# Editing a helical minibinder against a fly acyl-CoA thioesterase

The target is acyl-coenzyme A thioesterase 13, isoform X2, from Schizophora flies.

Target sequence: MFKVTGGGDGRCIGEFRVAKSHLNAAGTLHGGFIATIVDHVTSYALMSTDSHPGTSVDLRVSYMSPAKESDDVIVDATTLKVGKSLAFIDCVLRKKSDGTIIAKGGQTKYVNFKK

Starting binder, 72 residues: SEEAARIARLRRALRNWRRQMARMKERYERLARSGSEEDRRLAELYKGWYEDAREWFGEDAFRSLERLLAAH

Structure prediction before any mutation:
């Protein structure tokens, strides 16, 4: 389903094709599924550093354009900062066909684990 | 070449991701054997993170990437 195609040094880039199981009742890419993508891919971006993978403090998503079944979606997450206690990661989803921004989001994670 | 540099960077990234997954599993296993209730609760968090990452991104996604990289 989701395939990692690039990354490292705080970045994770991948893609997936929208399937019927990803759709809401209106036939477009489900907002809840997009939020799950943002959560996981921002976490993988952070994991490409030496930081603890952490736990979510917040998760942010702004939905900008719909995507439909069979669209290819590029997901691009970048770690903006890794502090002692908090890490900040951004994420953008785009249609591969024309670069249209489907959604932008990010996550703040608590990373100060002693064990 | 630029392609060779891109492939090398991606190989390093894959090793880092696999190392992070292994660290989560090791922490779960170690903390789960503790007599401390706090440690056992933390162990469940690591287990959940590890299992969720495996389920969502799958070892198959990393295996597919490994096959792609081995062809280069």
């Amino acid at each position: 389903m989701f395939k990692v195609t690039g990354g490292g040094d705080g970045r994770c880039i991948g893609e997936f094709r929208v399937a019927k199981s990803h759709l809401n009742a209106a036939g477009t890419l489900h907002g809840g599924f997009i939020a799950t993508i943002v959560d996981h891919v921002t976490s993988y971006a952070l994991m490409s550093t030496d930081s603890h993978p952490g736990t979510s403090v917040d998760l942010r998503v702004s939905y900008m354009s719909p995507a439909k079944e069979s669209d290819d979606v590029i997901v691009d997450a970048t770690t903006l900062k890794v502090g002692k206690s908090l890490a900040f990661i951004d994420c953008v989803l785009r249609k591969k066909s024309d670069g249209t921004i489907i959604a932008k989001g990010g996550q703040t994670k608590y990373v100060n684990f002693k064990k | 070449s630029e392609e060779a540099a891109r492939i090398a960077r991606l190989r390093r990234a894959l090793r880092n991701w696999r190392r992070q997954m292994a660290r989560m599993k090791e922490r779960y296993e170690r903390l789960a054997r503790s007599g401390s209730e706090e440690d056992r609760r933390l162990a469940e968090l690591y287990k959940g993170w590890y299992e969720d990452a495996r389920e969502w991104f799958g070892e198959d996604a990393f295996r597919s990437l490994e096959r792609l990289l081995a062809a280069h």

The site centres on a largely hydrophobic helix carrying target Phe33, Ile37, His40, Tyr44, Met47 and Ser48. Around it lie the strand and loop from Val4 to Asp9, the loop containing Asp50 and His52, and the tail bearing Phe113 and Lys115.

The binder has three helices, and each mutant is made from the running best and compared with it. Structures and outcomes here are all computed, and none is measured.

## Asp52Ser

Binder Asp52, in helix 2, only grazes target His40. Per the model, Asp52Ser probably enhances recognition of the target by a large margin. Ser52 hydrogen-bonds to His40, and binder Arg9, Leu10 and Asn16 gain packing, although Gln20 loses hydrogen bonds to the target backbone. A small hydroxyl seems to suit this histidine better than a carboxylate does. The edit is carried forward.

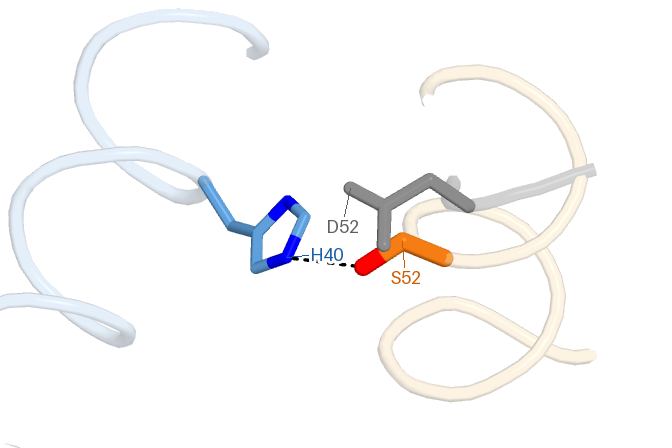
Asp52Ser beside target His40, with the old side chain in gray, the new one in orange and the target in blue. Each close-up shows one of several predicted models, with close polar atoms joined by dashes; the text counts only contacts that most of the models share.

## Gly58Phe

Binder Gly58, in helix 3, makes no consistent contact with the target. If Gly58Phe is tested, it should come out far behind the running best. The ring only brushes target Tyr44, and binder Arg12 loses its salt bridge to target Asp9. In these surroundings, the added bulk may shift the binder without finding a seat.

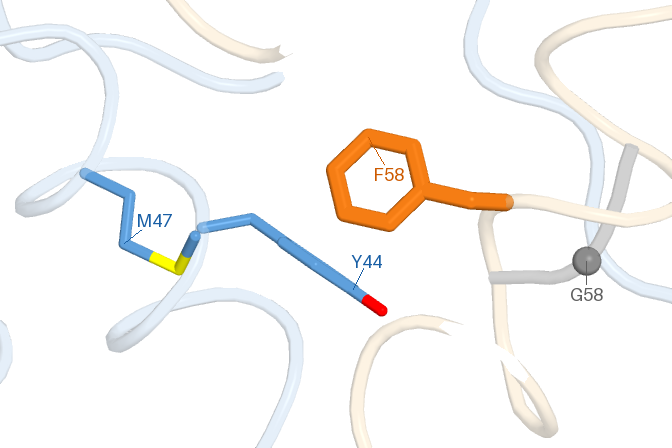
Gly58Phe near target Tyr44 and Met47.

## Trp49Glu

In the running best, Trp49 of helix 2 rests on target Met47 and Pro53. Modelling Trp49Glu suggests much poorer binding. Glu49 finds no lasting partner, presumably because a short, charged side chain cannot replace an indole on this nonpolar patch.

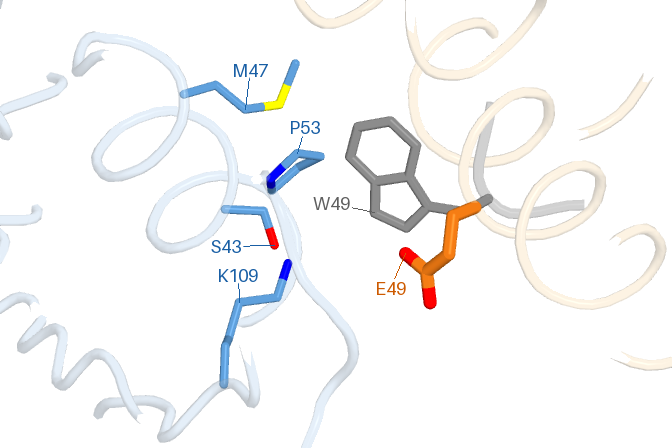
Trp49Glu with target Ser43, Met47, Pro53 and Lys109.

## Trp17Leu, Met21Trp, Trp56Gln and Phe62Val

Binder Trp17, Met21 and Phe62 converge on target Tyr44, while Trp56, in a loop, covers target Phe33, Thr36, Ile37 and His40. Binding-wise, this mutant is predicted to be severely impaired. The model cannot place it reliably, so there are no new contacts to read. Reshaping so much hydrophobic surface is the likely cause, but no single edit can be blamed.

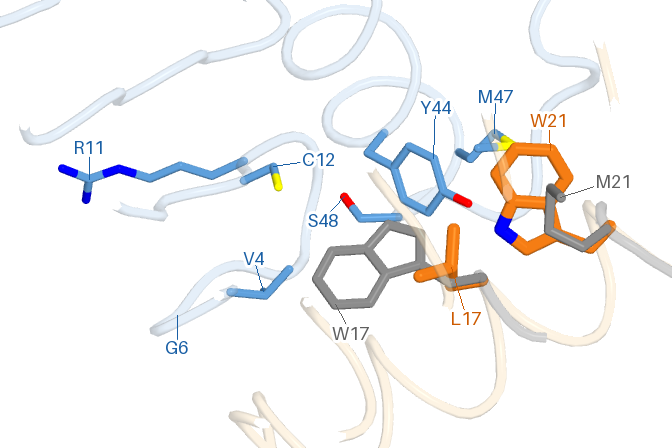
Trp17Leu and Met21Trp, laid onto the earlier design's pose, near target Val4, Tyr44 and Met47.

## Trp17Leu, Trp49Glu, Trp56Gly and Phe62Val

Binder Trp17 and Phe62 share target Val4 and Tyr44, Trp49 meets target Met47 and Pro53, and Trp56 covers the patch around target Ile37. Per the model, these edits probably impair recognition greatly. No trustworthy binding mode emerges, plausibly because aromatic packing is stripped from several parts of the interface at once.

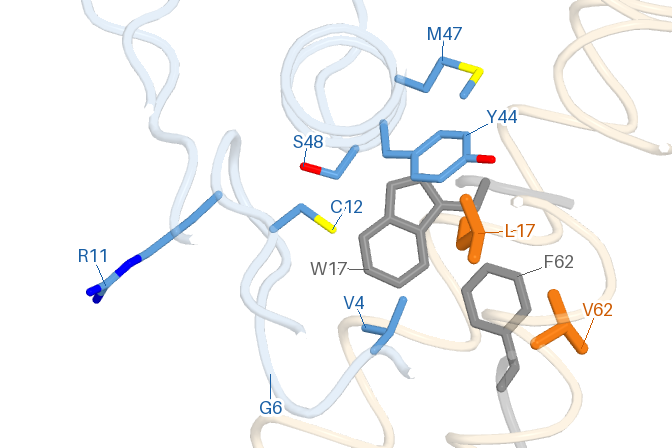
Trp17Leu and Phe62Val with target Val4, Cys12 and Tyr44.

## Arg9His, Trp17His, Arg19Tyr and Phe62Met

Binder Arg9 lies against target Asp9, Arg19 forms a salt bridge with target Asp50, and Trp17 and Phe62 contact target Val4 and Tyr44. If tested, this mutant should trail the running best by a long way. Its placement is too uncertain to interpret. Losing positive charge and losing large aromatic rings could both contribute.

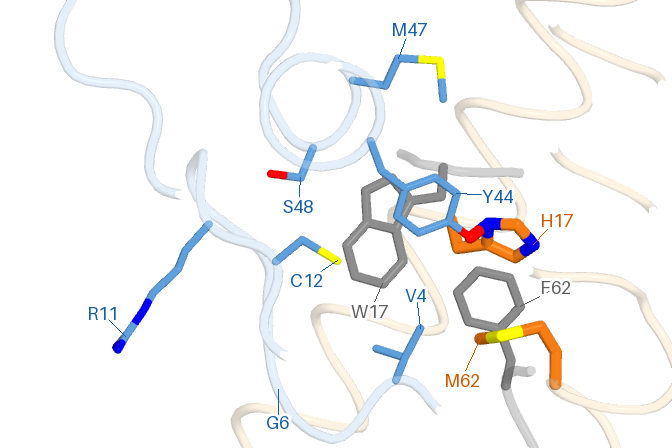
Trp17His and Phe62Met with target Val4, Tyr44 and Met47.

## Arg12Lys, Gln20His, Ala53Gly and Trp56Asn

Binder Arg12 pairs with target Asp9, and Gln20 hydrogen-bonds to target Asp50. Ala53 skims target His40 and Tyr44, and Trp56 spans the patch from target Phe33 to His40. Modelling these edits suggests poorer binding.

Lys12 loses the salt bridge, His20 bonds to the backbone of target Thr49 and Ser51, Gly53 grazes His40, and Asn56 keeps only Phe33. Binder Ser52 also loses its hydrogen bond. These losses probably add up, though their shares cannot be separated.

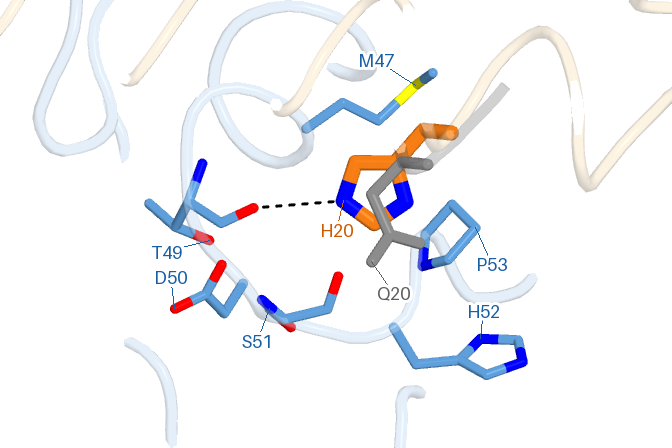
Gln20His beside target Met47 and the loop from Thr49 to Pro53.

## Trp17Leu

Binder Trp17, in helix 1, sits among target Val4, Cys12, Tyr44, Met47 and Ser48 and hydrogen-bonds to the Tyr44 backbone. Binding-wise, the Trp17Leu mutant is predicted to be badly impaired. Leu17 scarcely reaches Met47. This edit isolates the position and suggests that hydrophobicity alone is insufficient: leucine has neither the indole's breadth nor its hydrogen-bond donor.

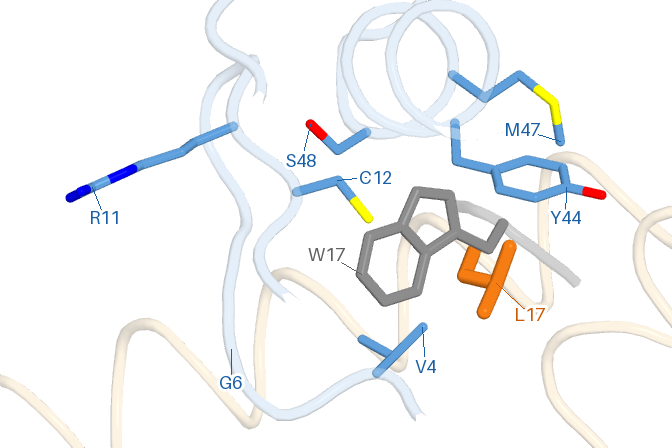
Trp17Leu among target Val4, Cys12, Tyr44, Met47 and Ser48.

## Arg27Tyr

Binder Arg27, late in helix 1, leans on target His52. Per the model, Arg27Tyr probably impairs recognition. Tyr27 makes only glancing contact with target Phe113, and binder Asn16 and Gln20 lose interactions with target Asp50. A flexible arginine may follow this edge of the site better than a rigid ring.

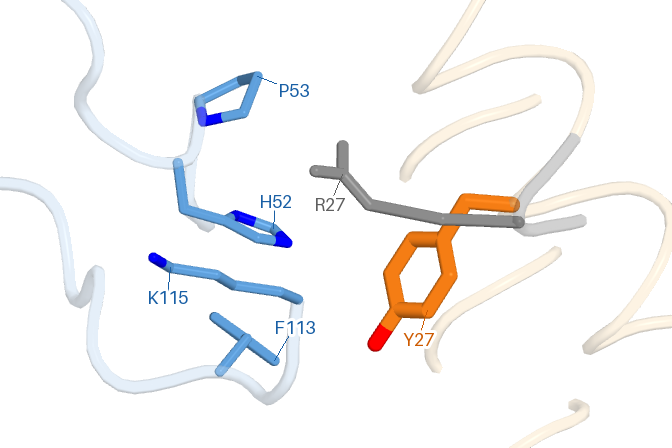
Arg27Tyr with target His52, Pro53, Phe113 and Lys115.

## Ala13Met

Binder Ala13, in helix 1, lightly touches target Gly7, Gly8 and Ser48. If Ala13Met is tested, it should fall far behind the running best. Met13 packs against those same residues, but binder Trp17 loses target Val4, and Arg9 and Asn16 lose packing too. Here the longer side chain appears to gain contact at its neighbours' expense.

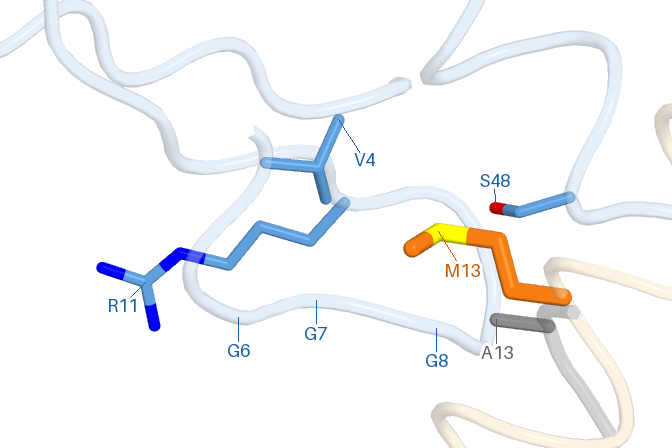
Ala13Met near target Val4, Gly7, Gly8 and Ser48.

## Ala13Met, Asn16Arg, Trp56Gly and Gly58Phe

Binder Ala13 skims target Gly7, Gly8 and Ser48, and Asn16 contacts target Ser48 and Asp50. Trp56 covers the patch around target Ile37, while Gly58 has no regular partner. Modelling the combination suggests better binding, and all four edits join Asp52Ser in the running best.

Met13 packs against target Gly7, Gly8, Cys12 and Ser48. Arg16 keeps a hydrogen bond to the Ser48 backbone and adds salt bridges to target Asp9 and Asp50. Gly56 gives up its contacts, while Phe58 settles onto target Tyr44 and Met47, its backbone hydrogen-bonding to Tyr44.

Ala13Met and Gly58Phe each fare poorly alone, so context matters. Perhaps glycine at 56 lets Phe58 seat itself while Arg16 steadies helix 1, but no mutant isolates either effect.

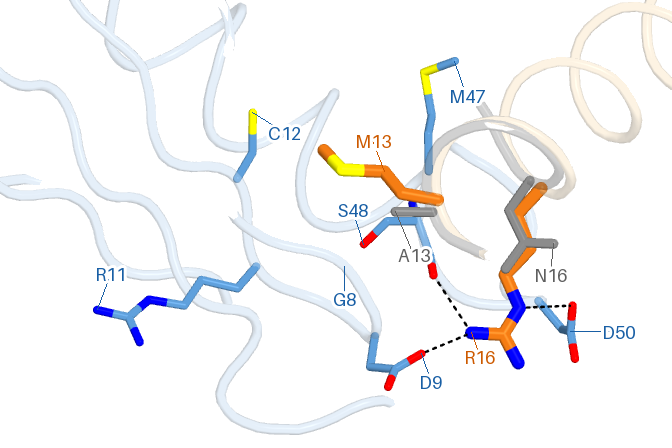
Asn16Arg and Ala13Met with target Gly8, Asp9, Cys12, Ser48 and Asp50.

## Arg19Glu, Arg27Lys, Leu42Ala and Phe57Met

Binder Arg19 pairs with target Asp50, Arg27 and Leu42 now lie against the target's tail, and Phe57 contacts target Met1, Phe33, Ile37 and His40. Binding-wise, this mutant is predicted to be heavily impaired. The model gives no dependable arrangement of the complex. Repulsion between Glu19 and Asp50 and reduced hydrophobic packing are both possible causes.

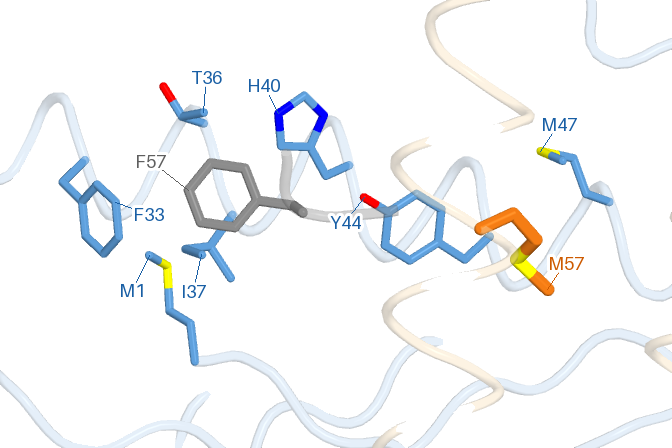
Phe57Met, laid onto the earlier design's pose, near target Met1, Phe33, Ile37 and His40.

## Ala61Val

Binder Ala61, in helix 3, fits against target Phe2 and Tyr44. Per the model, Ala61Val probably impairs recognition sharply. Val61 keeps both partners and adds target Val4, while binder Met13 loses target Cys12. The contacts hardly explain so large a drop; a branched side chain might crowd the interface or strain the helix.

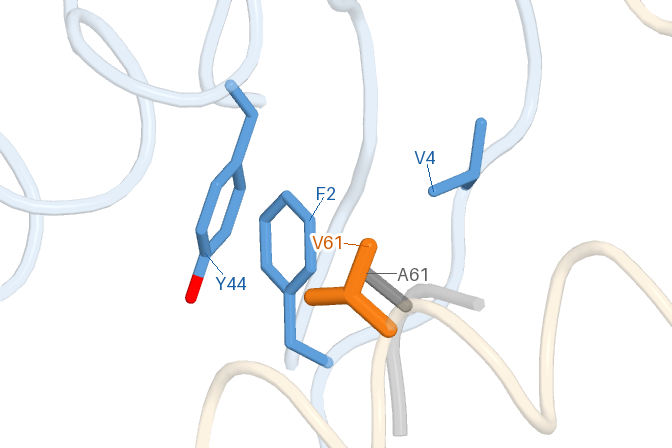
Ala61Val with target Phe2, Val4 and Tyr44.

## Arg9Pro

Binder Arg9, early in helix 1, now only brushes target Gly7, Gly8 and Asp9. If Arg9Pro is tested, it should come out about level with the running best. Pro9 rests on Gly8, while binder Arg6 loses a hydrogen bond and Gln20 loses packing on target Met47. This peripheral position seems tolerant even of proline, but the edit is not kept.

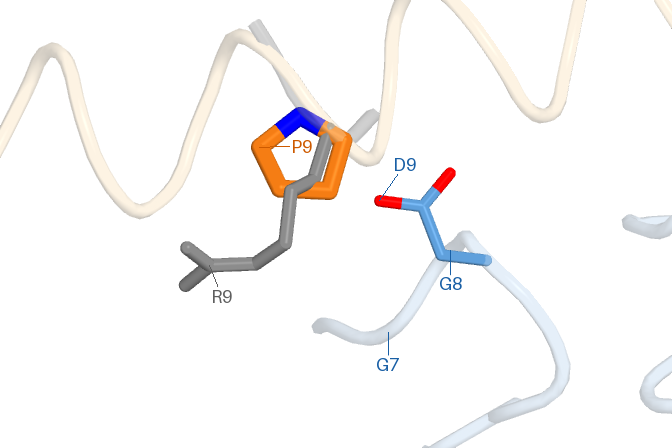
Arg9Pro beside target Gly7, Gly8 and Asp9.

## Arg6His, Met24Tyr, Trp49Arg and Phe57Tyr

Binder Arg6 bonds to the backbone of target Thr5, and Met24 touches target Pro53. Trp49 now lies among target His52, Gly54, Thr55 and Phe113, and Phe57 covers the patch around target Ile37. Modelling these edits suggests much poorer binding.

Tyr24 retains Pro53, but His6 loses the hydrogen bond, Arg49 disengages and Tyr57 holds only target Phe33. Several contacts with target Lys115 also go. Lost aromatic packing is a plausible cause, though the edits cannot be judged separately.

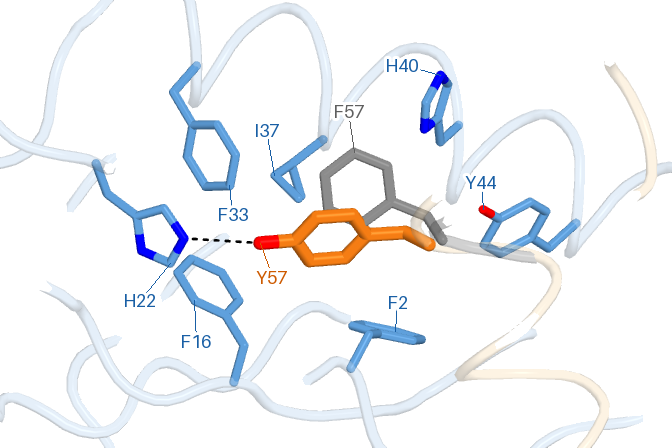
Phe57Tyr with target Phe2, Phe33, Ile37, His40 and Tyr44.

## Tyr46Leu

Binder Tyr46, in helix 2, packs against target His52 and Lys115, hydrogen-bonding to the histidine and to the lysine's backbone. Binding-wise, the Tyr46Leu mutant is predicted to be impaired. Leu46 has no persistent contact, and binder Asp39 loses its salt bridge to Lys115. Tyrosine's reach and hydroxyl probably help hold the target's tail against the binder.

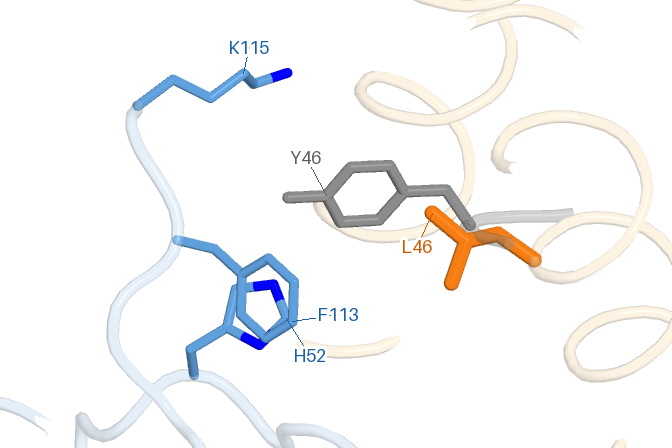
Tyr46Leu with target His52, Phe113 and Lys115.

## The resulting design and what the target wants

The overall best carries Ala13Met, Asn16Arg, Asp52Ser, Trp56Gly and Gly58Phe. It is predicted to bind far better than the starting design, and its interface is modelled with confidence.

Final binder: SEEAARIARLRRMLRRWRRQMARMKERYERLARSGSEEDRRLAELYKGWYESAREGFFEDAFRSLERLLAAH

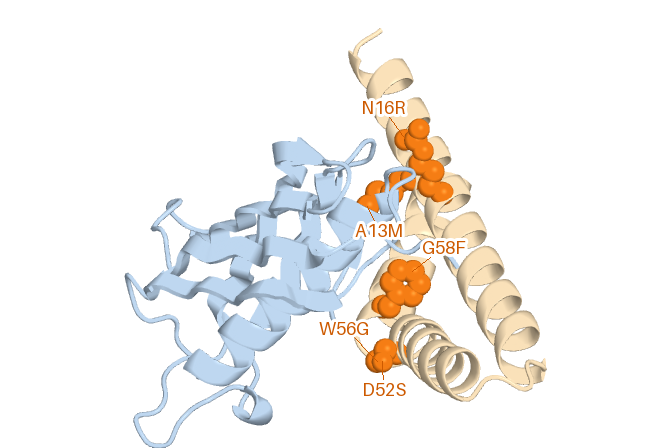
The whole final complex, with the target in pale blue, the binder in pale orange and side chains that differ from the start as orange spheres.

The predictions favor a binder anchored by aromatics. Single edits support Trp17 in the pocket by target Tyr44, Trp49 by the loop around target Pro53, and Tyr46 between target His52 and Lys115. Binder Phe57 covers the patch around target Ile37, although it is only ever edited alongside other positions.

Around that core, they favor serine over aspartate at binder position 52 and, less directly, arginines at 12, 16 and 19 facing target Asp9 and Asp50. Binder Met13 and Phe58 are favored as a set with Arg16 and Gly56, and disfavored singly. The predictions argue against shrinking or charging the aromatic anchors, putting tyrosine at binder position 27, or enlarging Ala61 to valine.